# Binding a helix-and-loop surface of a response regulatory domain

A surface that mixes aromatic rings, loop backbone and charged side chains poses a chemical problem: a binder must cover the nonpolar groups without depriving the polar ones of partners. The target here, a response regulatory domain-containing protein from the Terrabacteria group, presents such a surface to a 66-residue minibinder.

Target sequence: MSPDAAPATVLVFSQRAEVRAAVRTALGRSPAPDVGPLTYVECATGDEVVAAVDRGGIDLCLLDGEAQPTGGMGIARQLKYEIADCPALVVLIARQADRWLAHWSLADGTLAYPVDPLVAADVVAGLLRERLAQRPAVRR

Starting binder sequence: GRRSIRIISVERLPDGRAKITFNDGSYVILDKEDAKYFLKPREEDKEYAERKFEAAYRAMREARRR

The two are predicted to dock like this:
């Protein structure tokens, strides 16, 4: 169907399963004809996020900025500092007025609640394309 | 208690952006659209932002593994 498709692994973080499910539903198997299929890695805690990123193989993280007890904004900033080949980072925000903190977090993109499938697909596919363009040929 | 994160200044930049400086020396640069929420903030909005930043800063510290 799409011989030039680029598989990717997307980490989805929130302690709330309904948030993780909404993200997976919005992005689906392929957010764009040239991106996917996506493999999802779900994390419910900050410790799980750090461990999963440390193992490698994550192309993009969607981090719930409203997650409790540990929110995605600070996690994003720390990953950018600690991880040399850091995944693309997207933070979810509850309000437009919280965009300043998403900028502080050094995230590469932002999505607002409720997650709009068209916006999510555009942001995620765009970031994944950028990551692919910066790397040697990707093994599948 | 613990020292709380507090906003010590909000400076309007010449190009319409704004700079928030916190008591720990950290800062954030706001684009024009975000700047308007901080140039004449209600006290409750200021307190909300301080709590959000403190929580994010704590999460950043907790995520350190090296």
């Amino acid at each position: 169907m799409s011989p030039d498709a680029a598989p990717a692994t997307v980490l989805v973080f929130s302690q709330r399963a309904e948030v993780r499910a909404a993200v997976r539903t919005a992005l689906g198997r392929s957010p764009a004809p040239d991106v996917g299929p996506l493999t999802y890695v779900e994390c419910a805690t900050g410790d799980e996020v750090v461990a999963a990123v440390d193992r490698g193989g994550i192309d993009l993280c969607l981090l719930d900025g409203e997650a409790q007890p540990t929110g995605g904004m600070g996690i994003a900033r720390q990953l950018k500092y600690e991880i040399a080949d850091c995944p693309a980072l997207v933070v979810l925000i509850a309000r437009q007025a919280d965009r300043w903190l998403a900028h502080w977090s050094l995230a590469d993109g932002t999505l607002a609640y409720p997650v709009d499938p068209l916006v999510a697909a555009d942001v995620v596919a765009g970031l994944l394309r950028e990551r692919l363009a910066q790397r040697p040929a990707v093994r599948r | 208690g613990r020292r709380s994160i507090r906003i010590i200044s909000v400076e309007r930049l010449p190009d319409g952006r704004a700079k928030i400086t916190f008591n720990d020396g950290s800062y954030v640069i706001l684009d024009k659209e975000d700047a308007k929420y901080f140039l004449k903030p209600r006290e409750e909005d200021k307190e909300y932002a301080e709590r959000k930043f403190e929580a994010a800063y704590r999460a950043m510290r907790e995520a350190r593994r090296r």

The binder's second helix runs from target Trp100 and Trp104, past a loop spanning Gly65 to Gly71, to the helix bearing Gln78. Its first helix and strands lie near target Trp100, and its C-terminal tail reaches target Glu82. Each trial mutates the parent sequence, meaning the best design up to that point. All structures and binding effects described here, however plausible, are computed rather than measured.

## The two ends of the interface and the central loop

Trial 1, Leu30→Gln + Ala63→Pro, is strongly disfavored by the calculation. In the parent sequence, binder Leu30 on the third strand rests against target Trp100, while Ala63 in the second helix meets target Ile75 and Gln78. The variant cannot be placed reliably on the target. Glutamine makes a nonpolar contact polar and proline tends to disrupt helices, so either could be responsible.

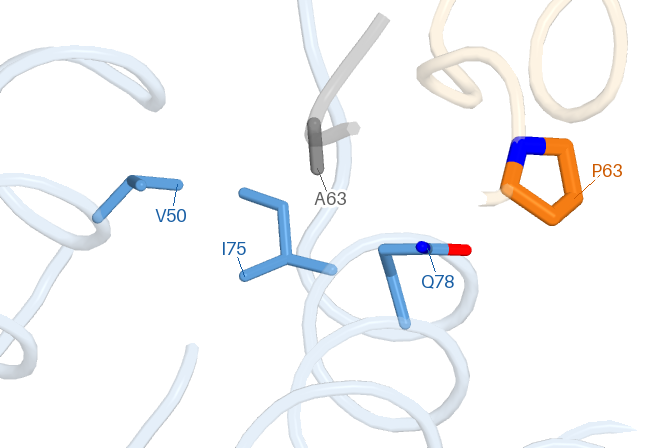
Ala63→Pro near target Val50, Ile75 and Gln78, with the variant overlaid on the earlier pose, the old side chain gray, the new one orange and target residues blue. Throughout, dashed lines are the polar contacts of just the one model drawn; the text goes by what most predictions agree on, which may be fewer bonds.

Trial 2, Pro41→Ala + Ala55→Tyr, is superior by the score and becomes the parent sequence. Neither original residue touches the target consistently. Ala41, in the first helix, now meets target Trp100. Tyr55, in the second, lies against target Gln68 and Gly71 and hydrogen-bonds to Gln68 and the backbone of Ala67 and Pro69. Elsewhere, contacts with the target tryptophans shift from the binder's third strand to its first helix. Coverage of the loop and a reseated first helix may both contribute, and this trial cannot separate them.

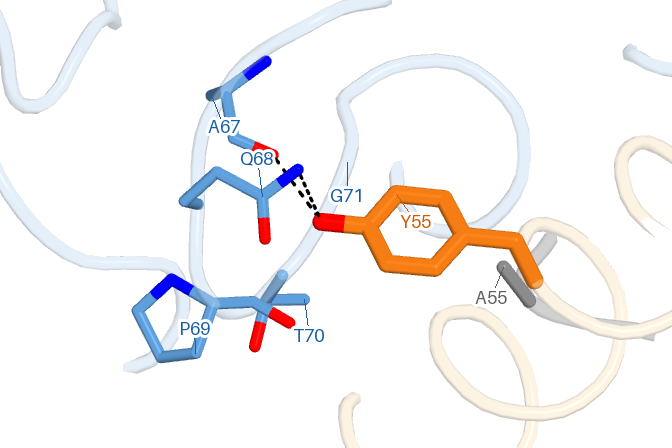
Ala55→Tyr beside target Ala67, Gln68, Pro69, Thr70 and Gly71.

## The tryptophan patch

In trial 3, Phe53→Met leaves the score about level and is not retained. Binder Phe53, in the second helix, contacts target Trp100, Leu101 and Trp104. Methionine gives up the leucine but keeps both tryptophans, suggesting that a flexible nonpolar chain can stand in for the ring.

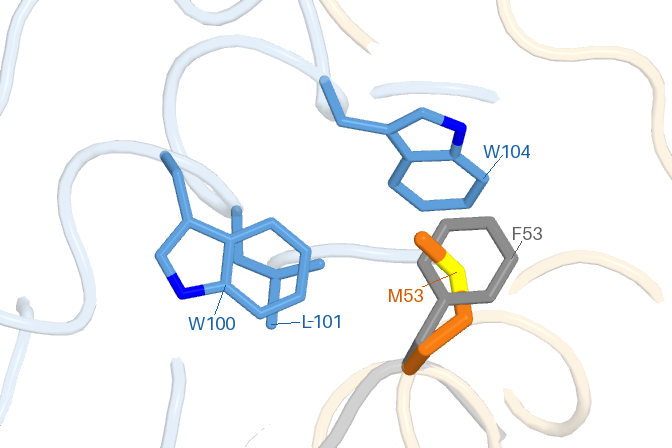
Phe53→Met with target Trp100, Leu101 and Trp104.

Trial 4, Phe53→Leu, is neither favored nor disfavored, so phenylalanine stays. Leucine also reaches both tryptophans. Binder Leu30 gains contact with target Trp104, while binder Glu33 parts from His103 and binder Ala59 from the target loop. Position 53 appears to need hydrophobic bulk more than aromaticity.

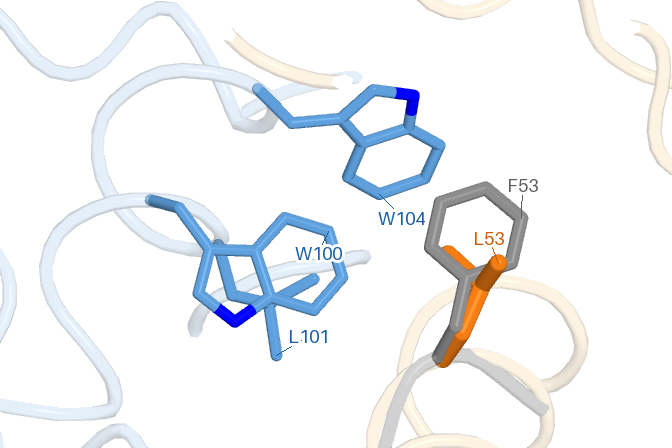
Phe53→Leu with target Trp100, Leu101 and Trp104.

## The binder's tail and the loop-facing helix

Trial 5, Arg64→Leu + Arg65→Glu, is far inferior by the score. In the parent's tail, Arg64 touches target Gln78, and Arg65 lies against target Val50 and forms salt bridges with Asp54 and Glu82. Neither replacement holds a stable contact, and binder Arg58 loses its hydrogen bond to the target loop. Repulsion between the new glutamate and the target carboxylates is a plausible cause, although the leucine may share the cost.

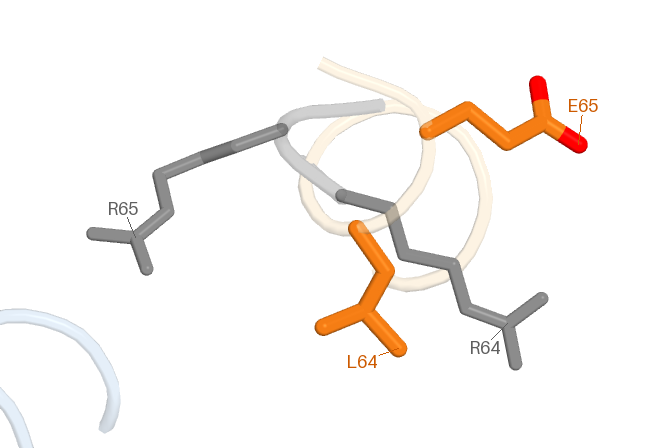
Arg64→Leu + Arg65→Glu, with the old binder overlaid on the new pose and no target residue near enough to draw.

Trial 6 introduces Ala49→Gly + Arg58→His, which the calculation heavily disfavors. Both positions lie in the second helix, where Ala49 grazes target Trp100 and Arg58 hydrogen-bonds to the backbone of target Pro69. Both contacts disappear, along with hydrogen bonds to target Thr70 and Glu82. Histidine may lack the necessary reach, and glycine may loosen the helix.

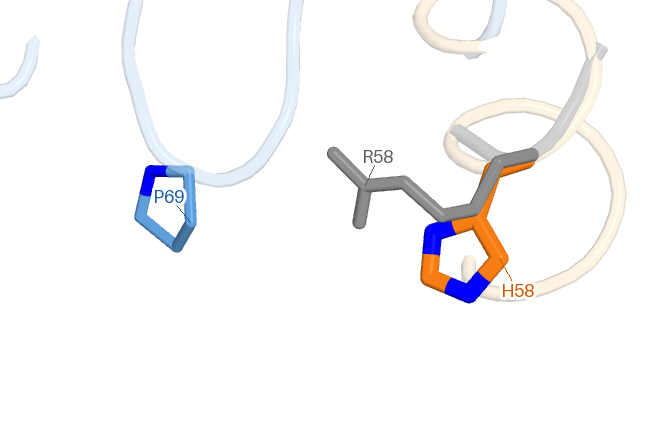
Arg58→His beside target Pro69.

Trial 7, Ala56→Gln, is favored by the calculation and carried forward. Binder Ala56, midway along the second helix, touches target Leu101 and Trp104. Glutamine preserves these contacts, extends to Gly71 and Met73, and hydrogen-bonds to the backbone of Gly65, Met73 and Gly74. Its amide can both donate and accept hydrogen bonds, which probably suits main-chain groups beyond alanine's reach. The gain comes despite the loss of the bond between binder Tyr55 and target Gln68.

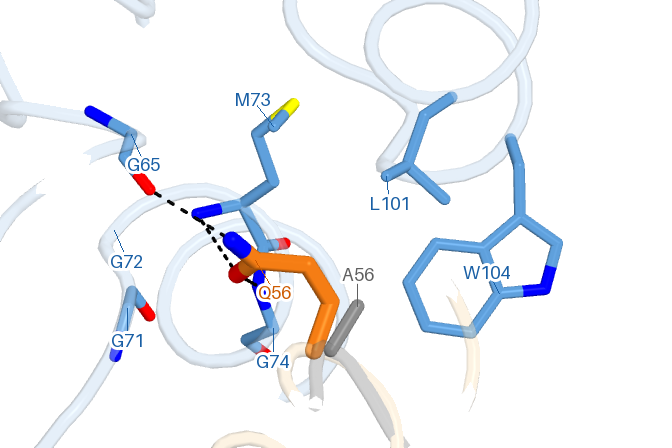
Ala56→Gln among target Gly65, Gly71, Met73, Gly74, Leu101 and Trp104.

## Target His103 and the loop backbone

In trial 8, Asp34→Met + Arg58→Gly proves much inferior by the score. Binder Asp34, in the first helix, hydrogen-bonds to target His103 and touches Trp104. Methionine contacts both residues and Trp100 but forfeits the hydrogen bond, while Gly58 drops the bond to target Pro69. The added nonpolar contact apparently cannot offset the lost polar interactions or the flexibility of glycine, though each mutation's share is unknown.

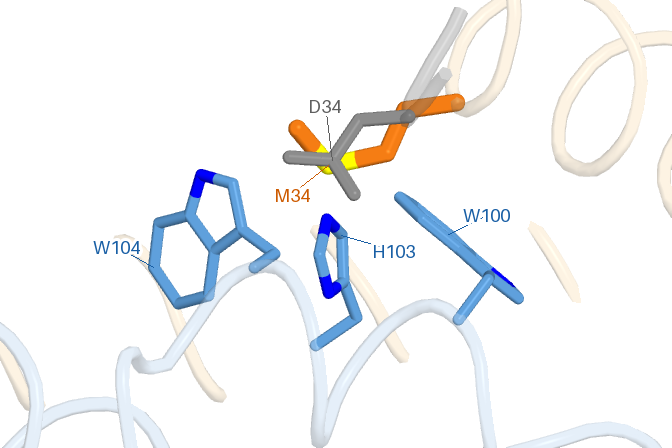
Asp34→Met with target Trp100, His103 and Trp104.

Trial 9, Tyr55→Ala + Gln56→Met, is sharply disfavored, and no dependable binding arrangement emerges. Both parent residues hydrogen-bond to the target backbone and cover target Gly71. Alanine removes the ring, and methionine offers similar length to glutamine without its amide. Together they presumably weaken the predicted hold on the loop.

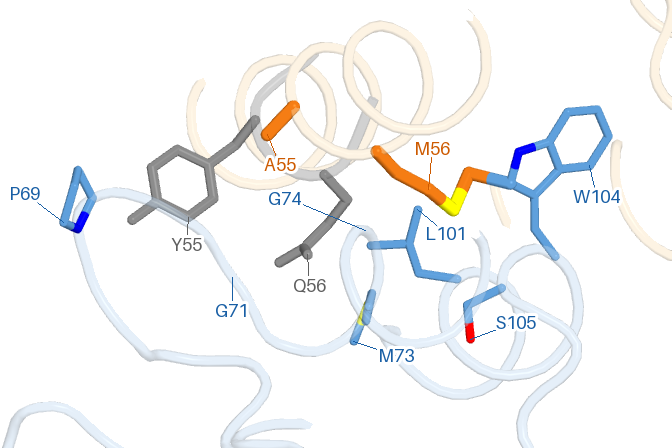
Tyr55→Ala + Gln56→Met near target Pro69, Gly71, Met73, Gly74, Leu101 and Trp104.

Trial 10, Tyr55→Phe, is roughly equivalent by the score, and tyrosine remains. Removing the hydroxyl eliminates the hydrogen bonds to target Ala67 and Pro69, but the ring lies along the loop from Gln68 to Gly71. Aromatic packing therefore seems sufficient here, perhaps because the hydroxyl merely trades bonds to water for bonds to protein.

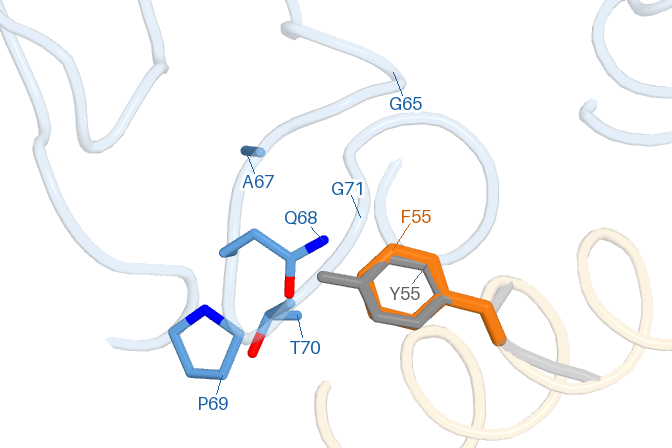
Tyr55→Phe beside target Gly65 and Ala67 through Gly71.

## Along the Gln78 helix

Trial 11 makes the mutation Met60→Leu, and the calculation strongly disfavors it. From the second helix, binder Met60 lies among target Gly74, Arg77, Gln78 and Trp104. Leucine keeps Arg77 and Gln78 but exchanges Gly74 and Trp104 for Tyr81, and binder Gln56, Arg58 and Ala63 also lose contacts. The unbranched methionine probably reaches between the two target helices in a way that the shorter, branched leucine cannot.

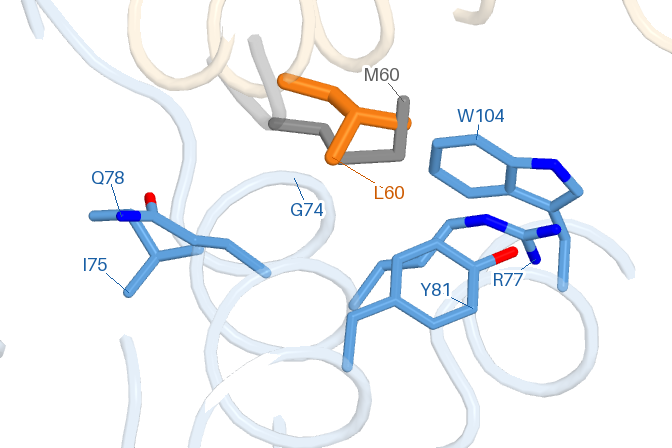
Met60→Leu with target Gly74, Arg77, Gln78, Tyr81 and Trp104.

With Arg65→Gly in trial 12, the score is essentially unchanged, and the parent sequence stands. In this parent, Arg65 touches target Val50 and bonds through its backbone to Glu82. Glycine does neither, so these interactions appear dispensable. The penalty in trial 5 may thus reflect the added negative charge or the mutation at position 64, although that trial has a different parent.

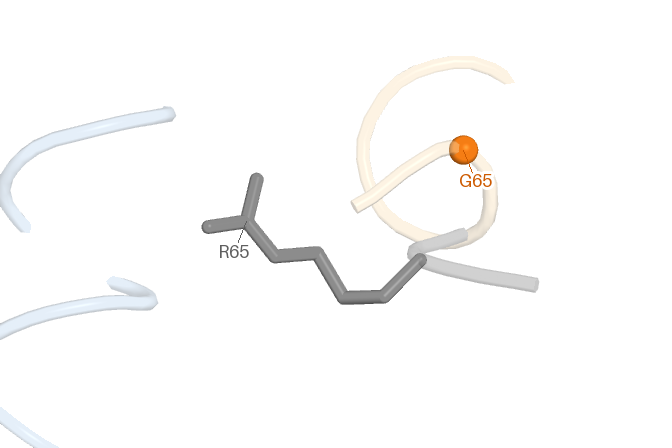
Arg65→Gly, with the old binder overlaid on the new pose and no target residue within drawing range.

Trial 13, Ala59→His, is far inferior by the score. Binder Ala59, in the second helix, sits against target Thr70 and Gly71. Histidine instead hydrogen-bonds to the backbone of Pro69, while binder Arg58 loses its own bond there, Tyr55 leaves target Gly71, and Gln56 leaves target Trp104. The larger side chain likely wedges apart closely fitted surfaces.

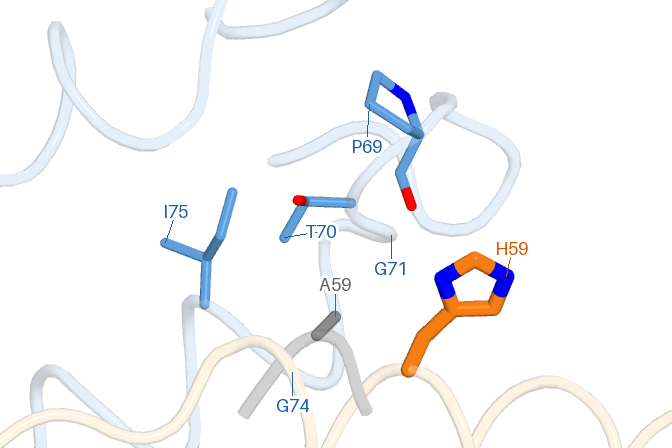
Ala59→His near target Pro69, Thr70, Gly71, Gly74 and Ile75.

Trial 14, Gln56→Lys + Arg65→Phe, is heavily disfavored and yields no trustworthy model of the complex. Lysine would put a charge that cannot accept hydrogen bonds where glutamine meets the target backbone. Phenylalanine replaces the tail arginine near target Val50 and Glu82. Because position 65 tolerates glycine, lysine is the likelier cause, but a bulky ring could carry its own penalty.

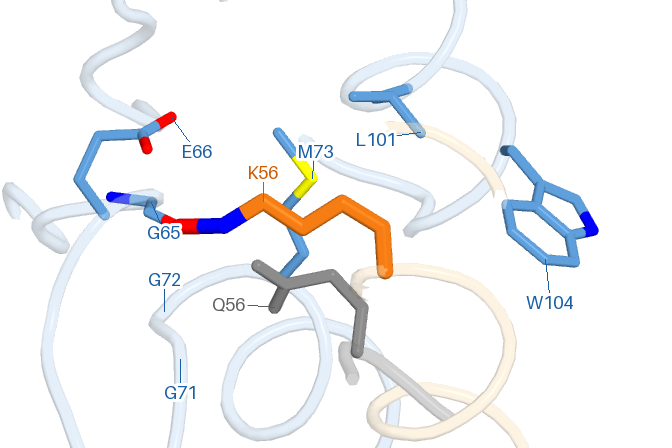
Gln56→Lys among target Gly65, Glu66, Gly71, Met73, Leu101 and Trp104.

In trial 15, Ala63→Gly + Arg64→Lys is inferior by the score. At the end of the second helix, the packing of Ala63 against target Ile75 and Gln78 gives way to a hydrogen bond from the glycine backbone to Gln78. Binder residue 64 moves from target Gln78 to Glu82, and Arg65 loses its contacts. The missing methyl group, a frayed helix end or the rearranged tail could each account for the decline.

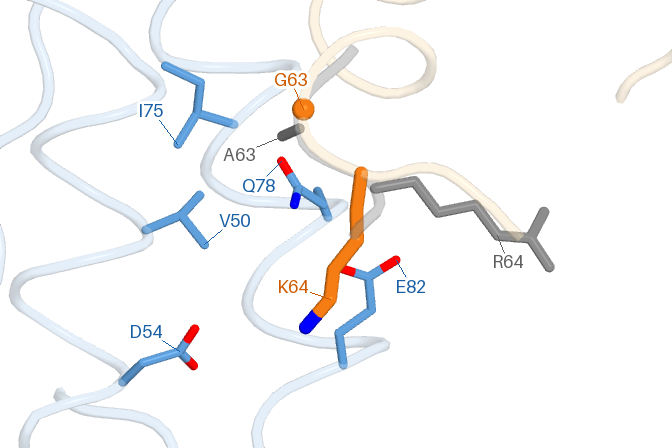
Ala63→Gly + Arg64→Lys with target Val50, Asp54, Ile75, Gln78 and Glu82.

Trial 16 combines Met60→Asp + Ala63→Arg and is strongly disfavored by the calculation. Asp60 forms a salt bridge with target Arg77, and Arg63 forms one with target Asp47. However, position 60 loses target Gly74 and Gln78, position 63 loses Ile75, and binder Gln56 and Ala59 also shed contacts. The ion pairs seemingly fail to repay the lost packing and the cost of drawing charges out of water.

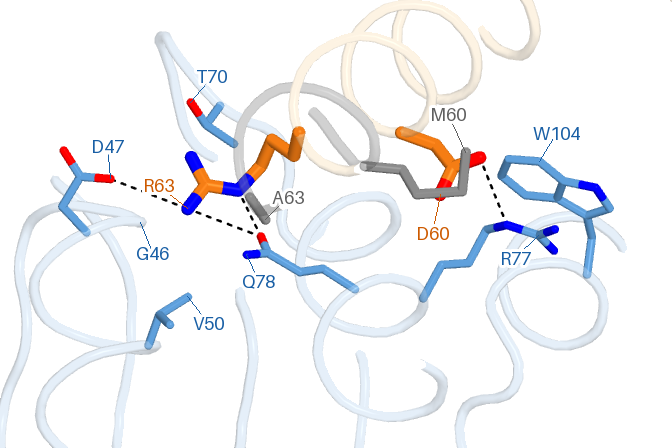
Met60→Asp + Ala63→Arg near target Asp47, Val50, Arg77, Gln78 and Trp104.

## The binder's first helix

Trial 17, Asp34→Lys, is greatly inferior by the score, and the variant's position on the target becomes uncertain. A long cation replaces the short carboxylate that bonds to target His103 beside Trp104. Together with trial 8, this suggests that the position suits a compact hydrogen-bond acceptor.

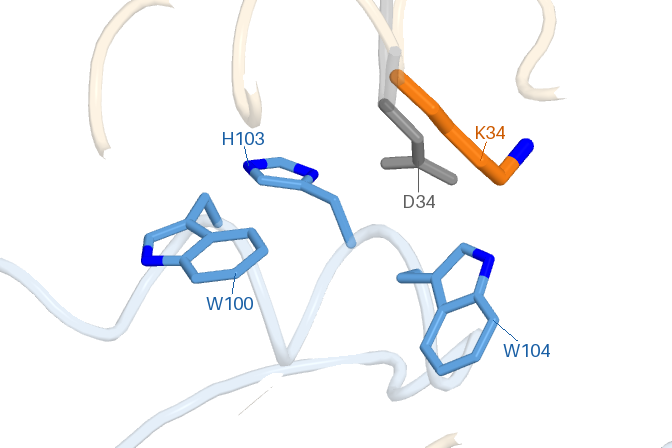
Asp34→Lys with target Trp100, His103 and Trp104.

Trial 18, Tyr37→Gly, is favored by the calculation and retained. Binder Tyr37 rests on target Trp100, which glycine only brushes. Meanwhile, binder Leu30 regains Trp100, and Tyr55 adds packing against target Pro69 and a hydrogen bond to the backbone of Thr70. Removing the ring may let the binder settle more closely, since the contacts at position 37 alone do not explain the gain.

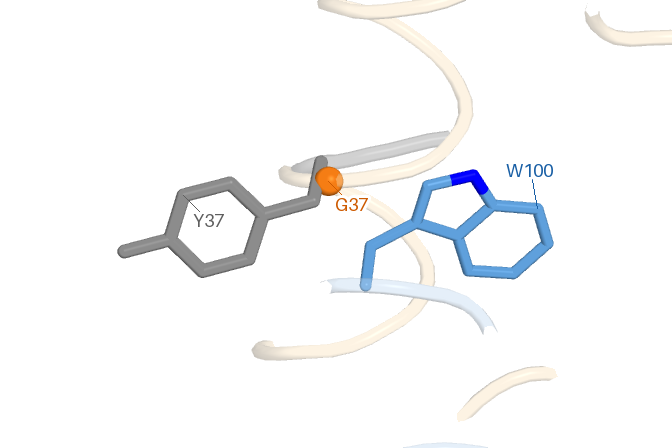
Tyr37→Gly beside target Trp100.

## The interface as a whole

The best design carries Tyr37→Gly + Pro41→Ala + Ala55→Tyr + Ala56→Gln. It is far superior to the starting design by the score, and its interface is predicted with confidence.

Final binder sequence: GRRSIRIISVERLPDGRAKITFNDGSYVILDKEDAKGFLKAREEDKEYAERKFEYQYRAMREARRR

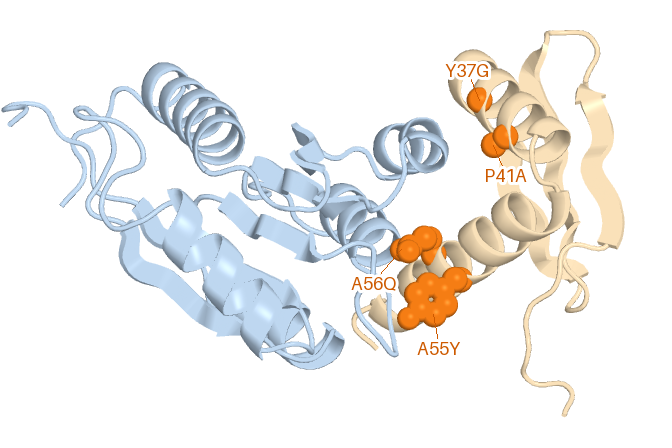
The final complex, with the target pale blue, the binder pale orange and side chains that differ from the start shown as orange spheres.

The predictions favor a binder whose second helix joins the target's tryptophan patch to its loop backbone. On that helix they favor a sizeable hydrophobic residue at 53, an aromatic ring at 55, glutamine at 56, a small residue at 59 and methionine at 60. Arginine at 58 and alanine at 63 also seem worth keeping, although that evidence comes from paired mutations. Binder Tyr48 and Lys52, which engage target Asp98 and, for the lysine, Glu66, remain untested. In the first helix, the predictions favor aspartate at 34 and glycine over tyrosine at 37, while alanine at 41 is supported only together with Tyr55.

The calculation tolerates methionine or leucine at 53, phenylalanine at 55 and glycine at 65. It disfavors histidine's bulk at 59, leucine at 60 and lysine at 34, as well as combinations that put charge at 56 or 60, glycine or proline in the second helix, or an acid in the tail. On this surface, a new hydrogen bond or salt bridge is not predicted to help when it comes at the expense of the surrounding packing.